Mutating a minibinder against the clock protein KaiB

A leucine in a loop of KaiB, a bacterial circadian clock protein, stood out at the site studied here: four side chains of the starting 93-residue minibinder gathered around it. All structures and binding changes described here were predicted by a computational model, and none was observed in an experiment.

Target sequence: MSTIKLRLYIAGRTATAEKAIRNLHRIASELEQRGEELDIEVNDVLERPQLAEDERILAAPLLIKKLPPPVRRIVGDLSEQEKILIGIDLVTDKGSGDEEA

Starting binder sequence: SKEKEKKKKELAEKIVEKLIKEKGDVYDTIMKAFRKSGFSEEDFSDVFIDVLAELAKINKKNKKGNPFNVKVEGPNKDAGGDGFPIFEFLDKN

Predicted starting complex, target first:
């Protein structure tokens, strides 16, 4: 099993950025409860503008799932956890995921 | 404000029209528009989301496949614009 590599990019500590950080930690807790190994970073592109250019960031907050492939990018405050997990291919849609323990 | 939201939507429409007409790189086209817009990064995020939603609609209607170098999918219903787009830039090899 490969480590799940997540990167959250923010542009300053706005209210939306703080919400995204909290929601990322909730997503991380859910994945850890499922036995996943995580590699998570939060990066502020105002402090390191080169990251915005390297990662082609046009919106913030932005979550990038880099591993496992494929790479997925999600814009926003990450408030809809189930949709996020499905959208980055970590949970199957309409599955009985909670029931499959 | 209502006037700011109107300008965001107008800019998104202009970006989409340009992408349809010129078939240029999606990232480059949007980045150029951002630099000219005067919007903060936070405000421009709304424009970016609207552009992605519209490209997804166009791609779903296009029987020849995706004409853009961005793949948009995920939790948005019917690729309309509800929810947060999930996307990836496609490199040309």
């Amino acid at each position: 099993m490969s480590t799940i590599k997540l990167r959250l990019y923010i542009a300053g500590r706005t209210a939306t950025a703080e919400k995204a950080i909290r929601n990322l930690h909730r997503i991380a807790s859910e994945l850890e409860q499922r036995g996943e190994e995580l590699d998570i970073e939060v990066n502020d592109v105002l402090e390191r503008p080169q990251l915005a250019e390297d990662e082609r960031i046009l919106a913030a907050p932005l979550l990038i799932k880099k591993l496992p492939p494929p790479v997925r990018r999600i814009v926003g405050d990450l408030s809809e956890q189930e949709k996020i997990l499905i959208g980055i291919d970590l949970v199957t849609d309409k599955g009985s995921g909670d029931e499959e323990a | 404000s209502k006037e700011k939201e109107k300008k965001k939507k107008e800019l998104a429409e202009k970006i989409v029209e340009k992408l349809i007409k010129e078939k240029g790189d999606v990232y480059d086209t949007i980045m150029k528009a951002f630099r000219k817009s005067g919007f903060s990064e936070e405000d421009f995020s709304d424009v970016f989301i609207d552009v992605l939603a519209e490209l997804a609609k166009i791609n779903k209607k296009n029987k020849k496949g995706n004409p853009f170098n961005v793949k948009v999918e995920g939790p948005n219903k019917d690729a309309g614009g509800d929810g947060f787009p999930i996307f990836e830039f496609l490199d040309k090899n």

That leucine, KaiB Leu58, lay against Tyr27, Ile30 and Met31 of the binder's second helix and Phe48 of its third. The binder's second strand ran alongside the KaiB strand carrying Arg72 to Val75. Each design was made from, and compared with, the best sequence so far, called the reference.

Design 1. Ile86→Asp, in the binder's second strand, greatly reduced predicted binding. The isoleucine had rested against KaiB Ile74 and Gly87, a nonpolar surface where a carboxylate would probably lose water without finding a partner. The mutant could not be placed reliably, so this explanation rests on the old contacts alone.

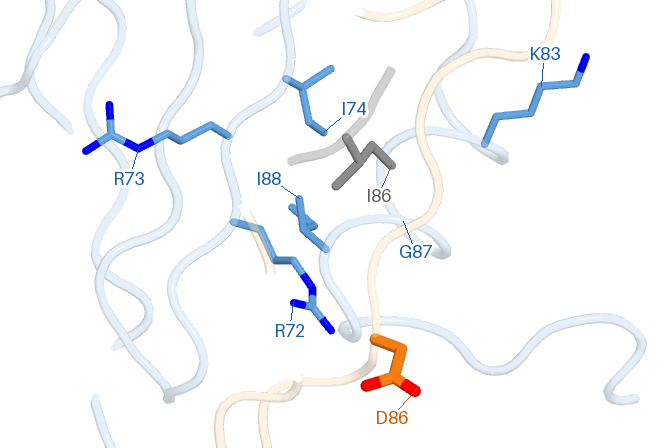
Ile86→Asp laid onto the earlier pose, with the old side chain gray, the new one orange, and KaiB residues, including Ile74 and Gly87, blue. The close-ups each come from a single predicted structure, whose polar contacts are dashed; the text follows the consensus of the predictions, so the two can differ.

Design 2. With Phe89→Gln, farther along that strand, the modelled interaction got much weaker. The ring had lain against KaiB Arg56 and Arg73, and arginine's flat charged group and aliphatic stem both make good partners for an aromatic face. Glutamine presumably could not replace that face, although no dependable arrangement emerged for this complex.

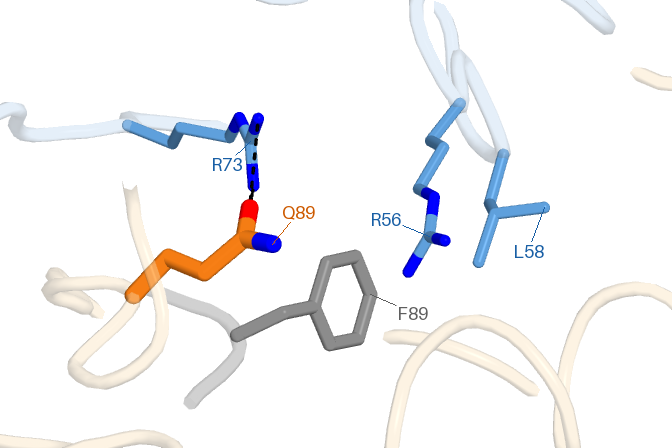
Phe89→Gln beside KaiB Arg56, Leu58 and Arg73.

Design 3. Phe84→Gly, in the loop preceding the binder's second strand, was computed to be highly unfavorable. Phenylalanine had covered KaiB Val75 and Gly76. Glycine removes the side chain and loosens the backbone, and either effect could have mattered. The binder's placement was again uncertain, and the starting sequence remained the reference.

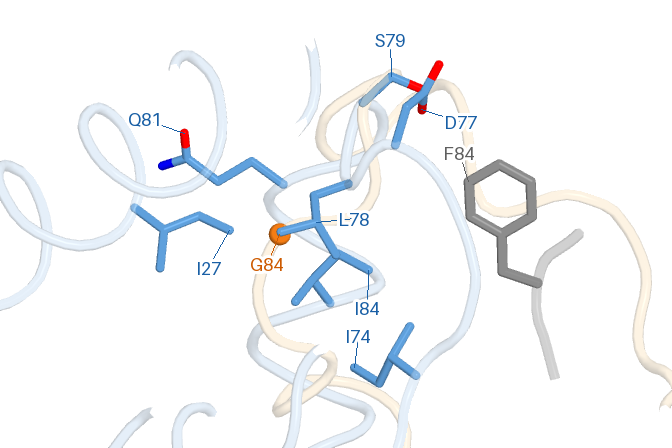
Phe84→Gly laid onto the earlier pose, with KaiB Ile74, Asp77, Leu78 and Ile84.

Design 4. Glu41→Phe, in the binder's third helix, greatly improved predicted binding. Glutamate had only grazed KaiB Ala11, Val45 and Leu46, whereas the ring settled among Ala11, Val45, Ile57, Leu58 and Ala59. Filling this hydrophobic patch apparently outweighed the loss of a salt bridge between binder Asp91 and KaiB Arg56. This design became the reference.

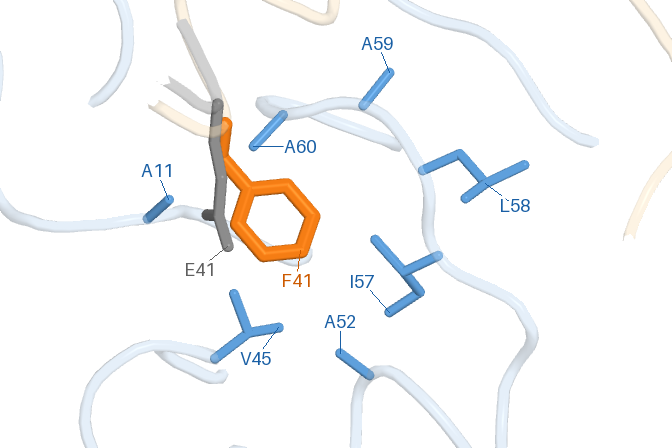
Glu41→Phe among KaiB Ala11, Val45, Ile57, Leu58 and Ala59.

Design 5. The modelled interface deteriorated with Phe44→Ile, one turn along the same helix. Both side chains had only marginal contact with KaiB Leu58, so direct packing explained little. Elsewhere the binder gained a backbone hydrogen bond and recovered the Asp91 salt bridge, but its Glu42, Phe48 and Ile86 lost contact with KaiB Thr14, Val75 and Arg72, respectively. The ring may have helped position its neighbors.

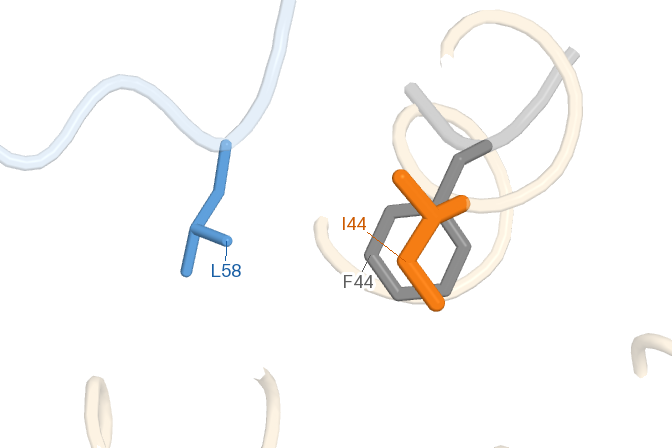
Phe44→Ile near KaiB Leu58.

Design 6. Phe89→Glu, in the second strand, made the modelled interaction much weaker. Glutamate formed a salt bridge with KaiB Arg56, the residue the ring had leaned on. Together with the glutamine result, this suggested that broad nonpolar contact was worth more here than a polar partner, even one of complementary charge.

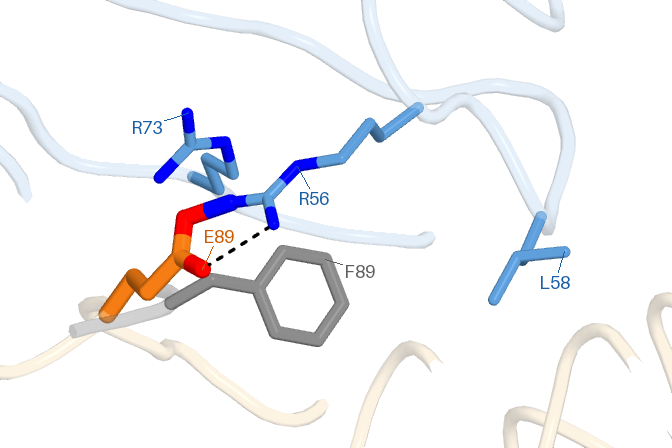
Phe89→Glu with KaiB Arg56, Leu58 and Arg73.

Design 7. Combining Met31→Phe in the second helix with Phe89→Val in the second strand sharply reduced predicted binding. Binder Phe31 reached KaiB Arg56 as well as Leu58, and binder Tyr27 and Asp28 gained polar contacts with Arg56. Valine, however, lost Arg56 and scarcely reached Arg73, while binder Glu73 lost its salt bridge to KaiB Arg72. Removing the Phe89 ring was the likely cost, though the mutations were not separated.

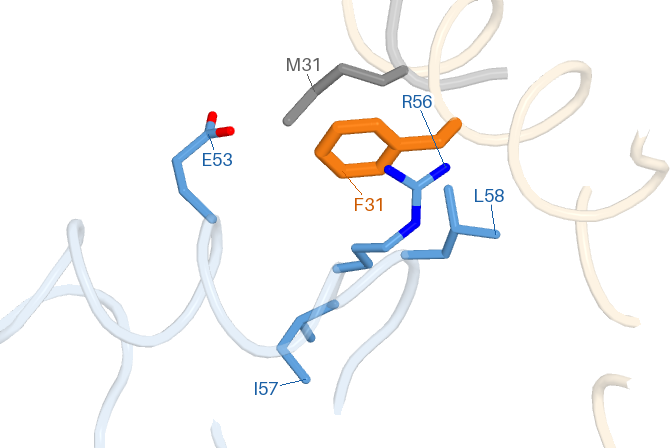
Met31→Phe beside KaiB Glu53, Arg56, Ile57 and Leu58.

Design 8. With Pro85→Ala, at the start of the second strand, the modelled interaction got stronger. Proline had merely brushed KaiB Arg73, Ile74 and Val75, while alanine made a backbone hydrogen bond with Val75. Alanine has the amide hydrogen that proline lacks and fits an extended backbone more readily, which probably helped the strands pair. Binder Phe34 also gained contact with KaiB Leu58, and binder Phe41 added contact with Leu46 and a backbone hydrogen bond to Ala60. Ala85 joined Phe41 in the reference.

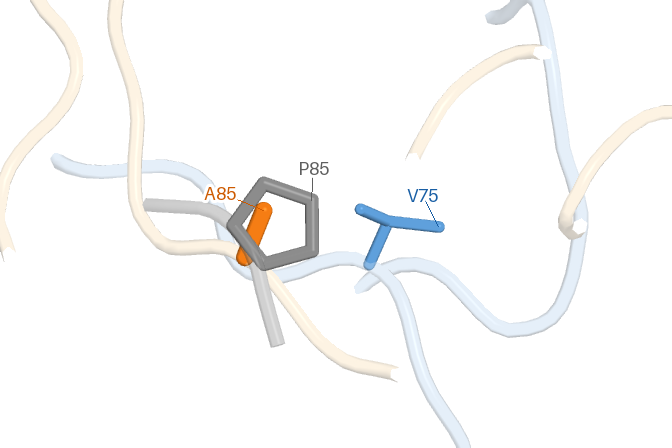
Pro85→Ala next to KaiB Val75.

Design 9. Glu73→Lys and Glu88→Trp, in the binder's first and second strands, were together computed to be strongly unfavorable. The glutamates had formed salt bridges with KaiB Arg72 and Arg73, respectively. Lysine paired with KaiB Asp93 instead, while tryptophan lay against Arg72 and hydrogen-bonded through its backbone to Arg73. Removing two acids beside these arginines may have been costly, but binder Phe34, Phe41 and Phe89 lost contacts too.

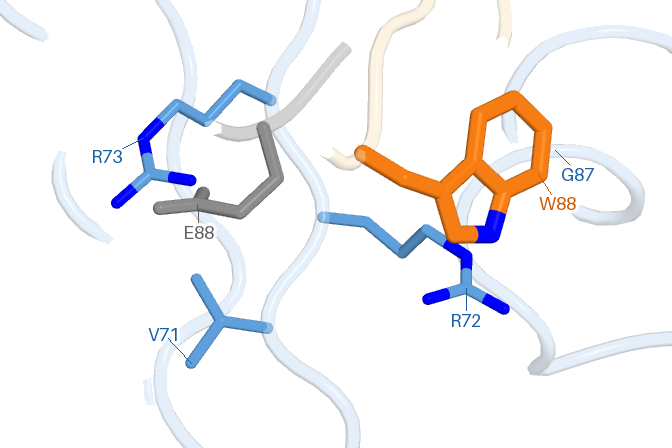
Glu88→Trp with KaiB Val71, Arg72, Arg73 and Gly87.

Design 10. Phe41→Tyr, in the third helix, left predicted binding essentially unchanged. Tyrosine kept the backbone hydrogen bond to KaiB Ala60 and all the ring's packing partners except Ala52. The patch seemed to tolerate a hydroxyl without rewarding it, and the reference kept phenylalanine.

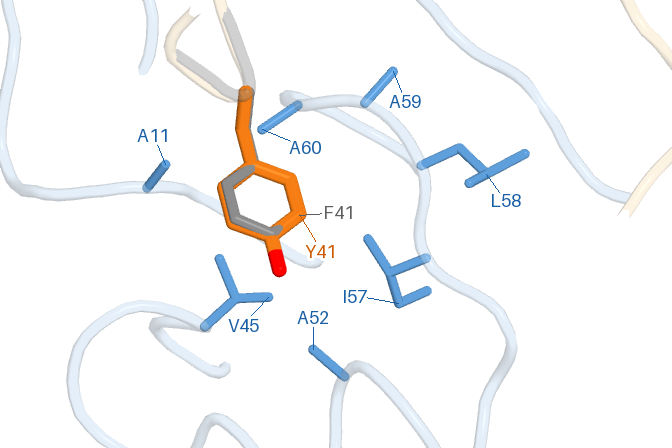
Phe41→Tyr among KaiB Ala11, Val45, Ala52, Ile57 and Ala60.

Design 11. The modelled interface deteriorated markedly with Lys71→Glu in the first strand and Phe84→Lys in the loop. Binder Lys71 had sat near the like charge of KaiB Arg72, but glutamate found no lasting partner. Phe84, which in this reference lay against KaiB Glu80 and Lys83, gave way to a lysine hydrogen-bonded to Ser79. Binder Phe34 and Phe41 also lost contacts. Loss of the ring would fit the earlier glycine result, although either mutation could have contributed.

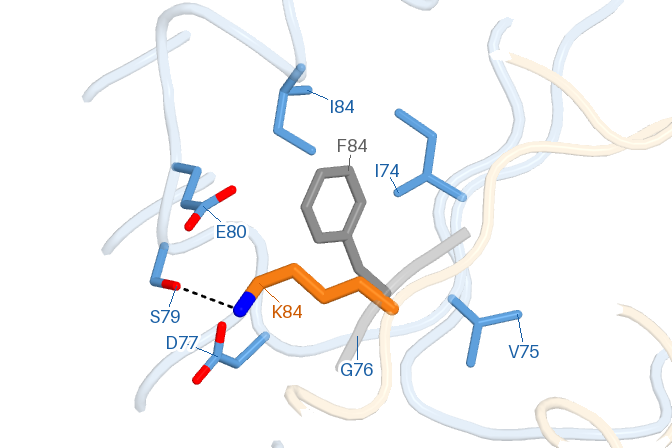
Phe84→Lys near KaiB Val75, Gly76, Ser79 and Glu80.

Design 12. Pairing Phe41→Tyr with Phe87→Trp, in the second strand, reduced predicted binding. Tryptophan still touched KaiB Leu62, Arg73 and Val75, but the backbone hydrogen bond to Arg73 disappeared, as did the one from binder position 41 to Ala60. Since tyrosine alone had been neutral, the bulkier indole was the likely cause, perhaps by pushing the backbones apart.

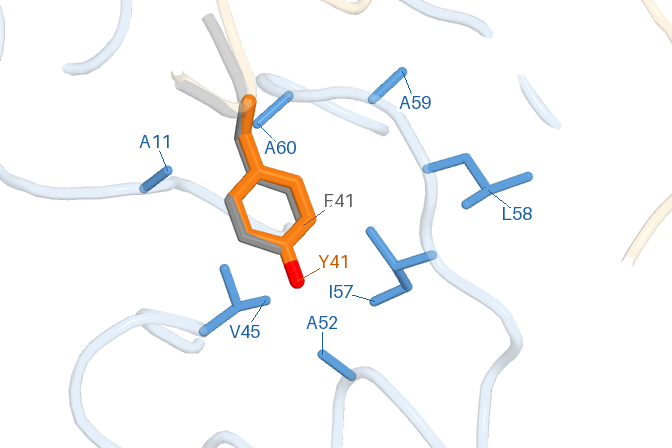
Phe41→Tyr with KaiB Ala11, Val45, Ile57, Ala59 and Ala60.

Design 13. Tyr27→Gln and Glu42→Ser, in the second and third helices, made the modelled interaction far weaker. Glutamine kept tyrosine's contact with KaiB Arg56 but lost Leu58. Glutamate had hydrogen-bonded to KaiB Thr14 and touched Thr16 and Ala60, whereas serine only skimmed Ala11. Both replacements probably lacked reach, and a new salt bridge from binder Arg35 to KaiB Glu53 did not compensate. Their separate costs remained unknown.

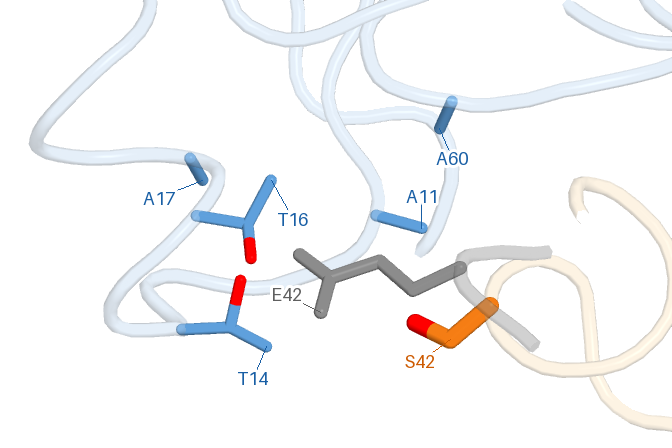
Glu42→Ser beside KaiB Ala11, Thr14, Thr16 and Ala60.

Design 14. Phe84→Asp, in the binder loop, was computed to be very unfavorable. In place of the ring's packing against KaiB Glu80 and Lys83, aspartate hydrogen-bonded to the target backbone from Asp77 to Glu80. Its charge, however, lay near acidic Asp77 and Glu80 and against nonpolar Ile74, Leu78 and Ile84. Repulsion and the cost of burying a charge plausibly outweighed the new bonds.

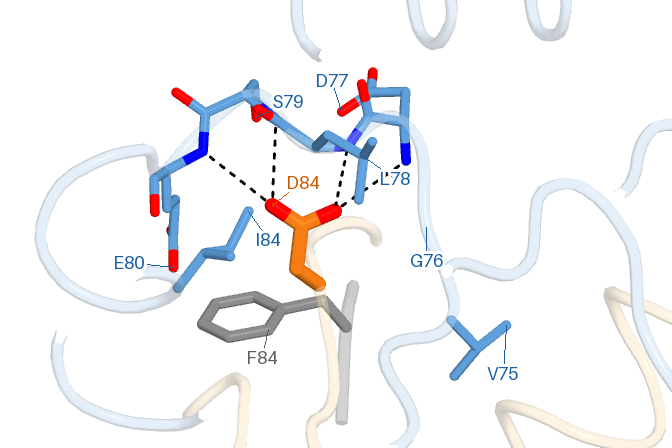
Phe84→Asp with KaiB Asp77, Leu78, Ser79, Glu80 and Ile84.

Design 15. Predicted binding was greatly reduced by Ile86→Gly in the second strand. Packing against KaiB Ile74 and Gly87 gave way to faint contact with Arg73 and Ile74, and binder Phe41 and Phe84 lost contacts as well. Because glycine, like aspartate, fared poorly, the position appeared to need isoleucine's nonpolar bulk, and perhaps its preference for strands.

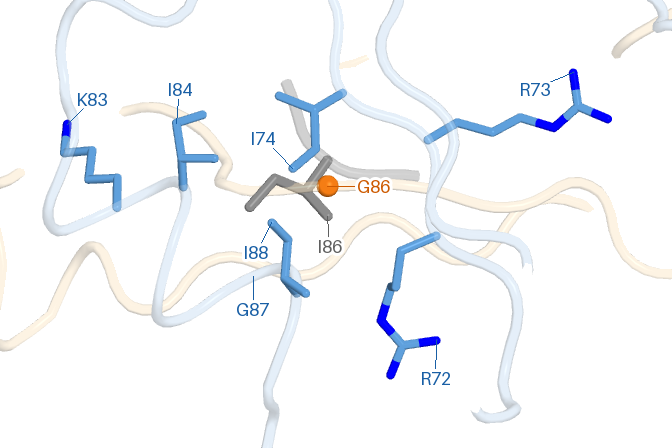
Ile86→Gly near KaiB Arg73, Ile74 and Gly87.

Design 16. The modelled interface improved with Phe48→Leu in the third helix and Glu73→Ile in the first strand. Leucine kept contact with KaiB Leu58 and Val75 but gave up Ala59, and isoleucine packed against Arg72 in place of a salt bridge. Binder Phe41 gained packing with KaiB Ala60 and binder Phe89 with Arg73, while binder Phe87 lost Val75. The surfaces may have settled into a better fit, though neither mutation could be credited alone. Both entered the reference.

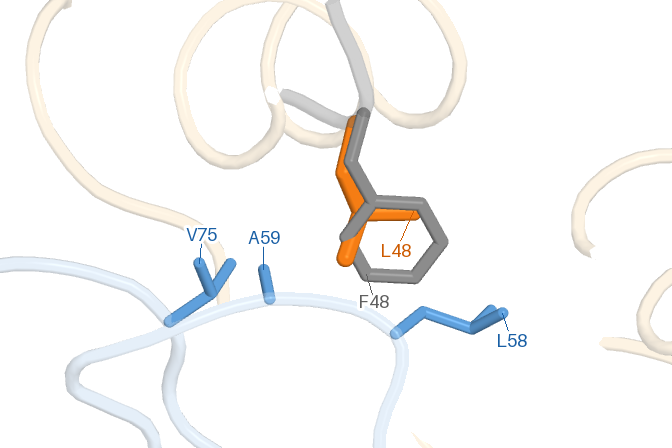
Phe48→Leu beside KaiB Leu58, Ala59 and Val75.

Design 17. Met31→Tyr, in the second helix, was computed to be about neutral. Tyrosine preserved the contact with KaiB Leu58 and added packing and a hydrogen bond with Glu53. That bond may only have replaced bonds to water, and methionine stayed in the reference.

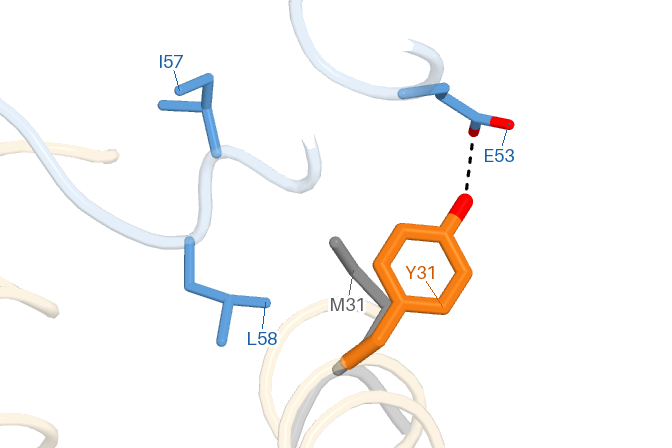
Met31→Tyr with KaiB Glu53, Ile57 and Leu58.

Design 18. Phe41→Tyr, now made in the updated reference, left the modelled interaction about as strong as before. Tyrosine retained the phenylalanine's contacts, including the backbone hydrogen bond to KaiB Ala60, and added Leu58. The shared aromatic ring again seemed to be what mattered, and the mutation was not carried forward.

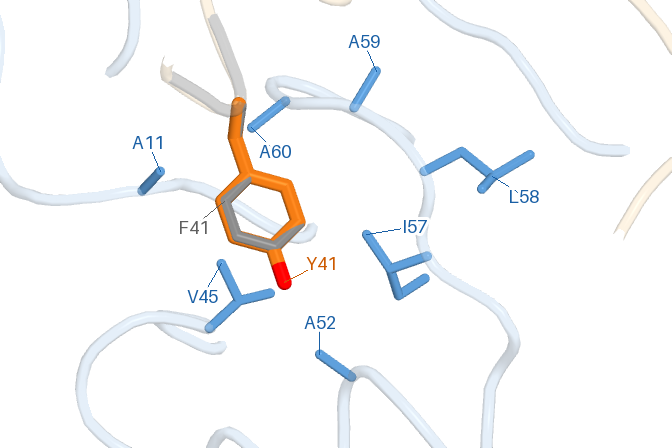
Phe41→Tyr among KaiB Ala11, Val45, Ile57, Leu58 and Ala60.

The best overall was design 16, which carried Glu41→Phe, Phe48→Leu, Glu73→Ile and Pro85→Ala. Its predicted binding was greatly improved over the start, and its interface was modelled with confidence.

Final binder sequence: SKEKEKKKKELAEKIVEKLIKEKGDVYDTIMKAFRKSGFSFEDFSDVLIDVLAELAKINKKNKKGNPFNVKVIGPNKDAGGDGFAIFEFLDKN

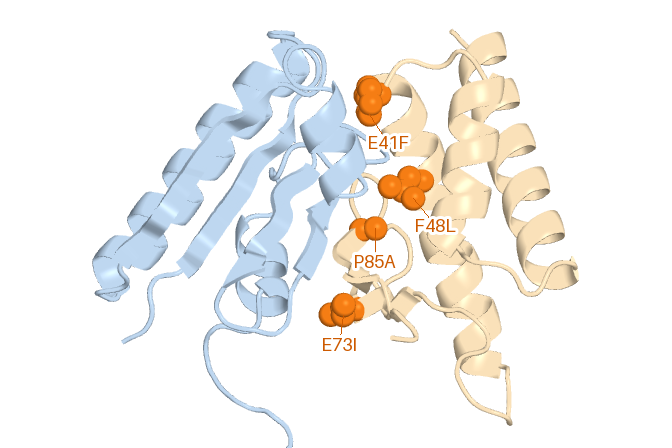
The final complex, with KaiB pale blue, the binder pale orange, and side chains that differ from the start shown as orange spheres.

The predictions favored a binder that covered KaiB's hydrophobic loop surfaces while pairing with its strand. On the helical side, that meant phenylalanine or tyrosine at binder position 41, against KaiB Ala11, Val45 and Ile57, and nonpolar or aromatic side chains around KaiB Leu58. Binder Phe44 was best retained, as were Tyr27 and Glu42, which were tested only together. Position 31 accepted methionine or tyrosine, and Leu48 and Ile73 were favored as a pair.

In and beside the binder's second strand, the predictions favored phenylalanine at 84, 87 and 89, alanine over proline at 85, and isoleucine at 86, with backbone hydrogen bonds to KaiB Arg73 and Val75. The changes to avoid were small, polar or charged replacements at 84, 86 and 89, glutamate at 41, lysine at 73 combined with tryptophan at 88, and probably a larger ring at 87. Where a new salt bridge or hydrogen bond came at the price of the aromatic ring at 84 or 89, predicted binding was greatly reduced.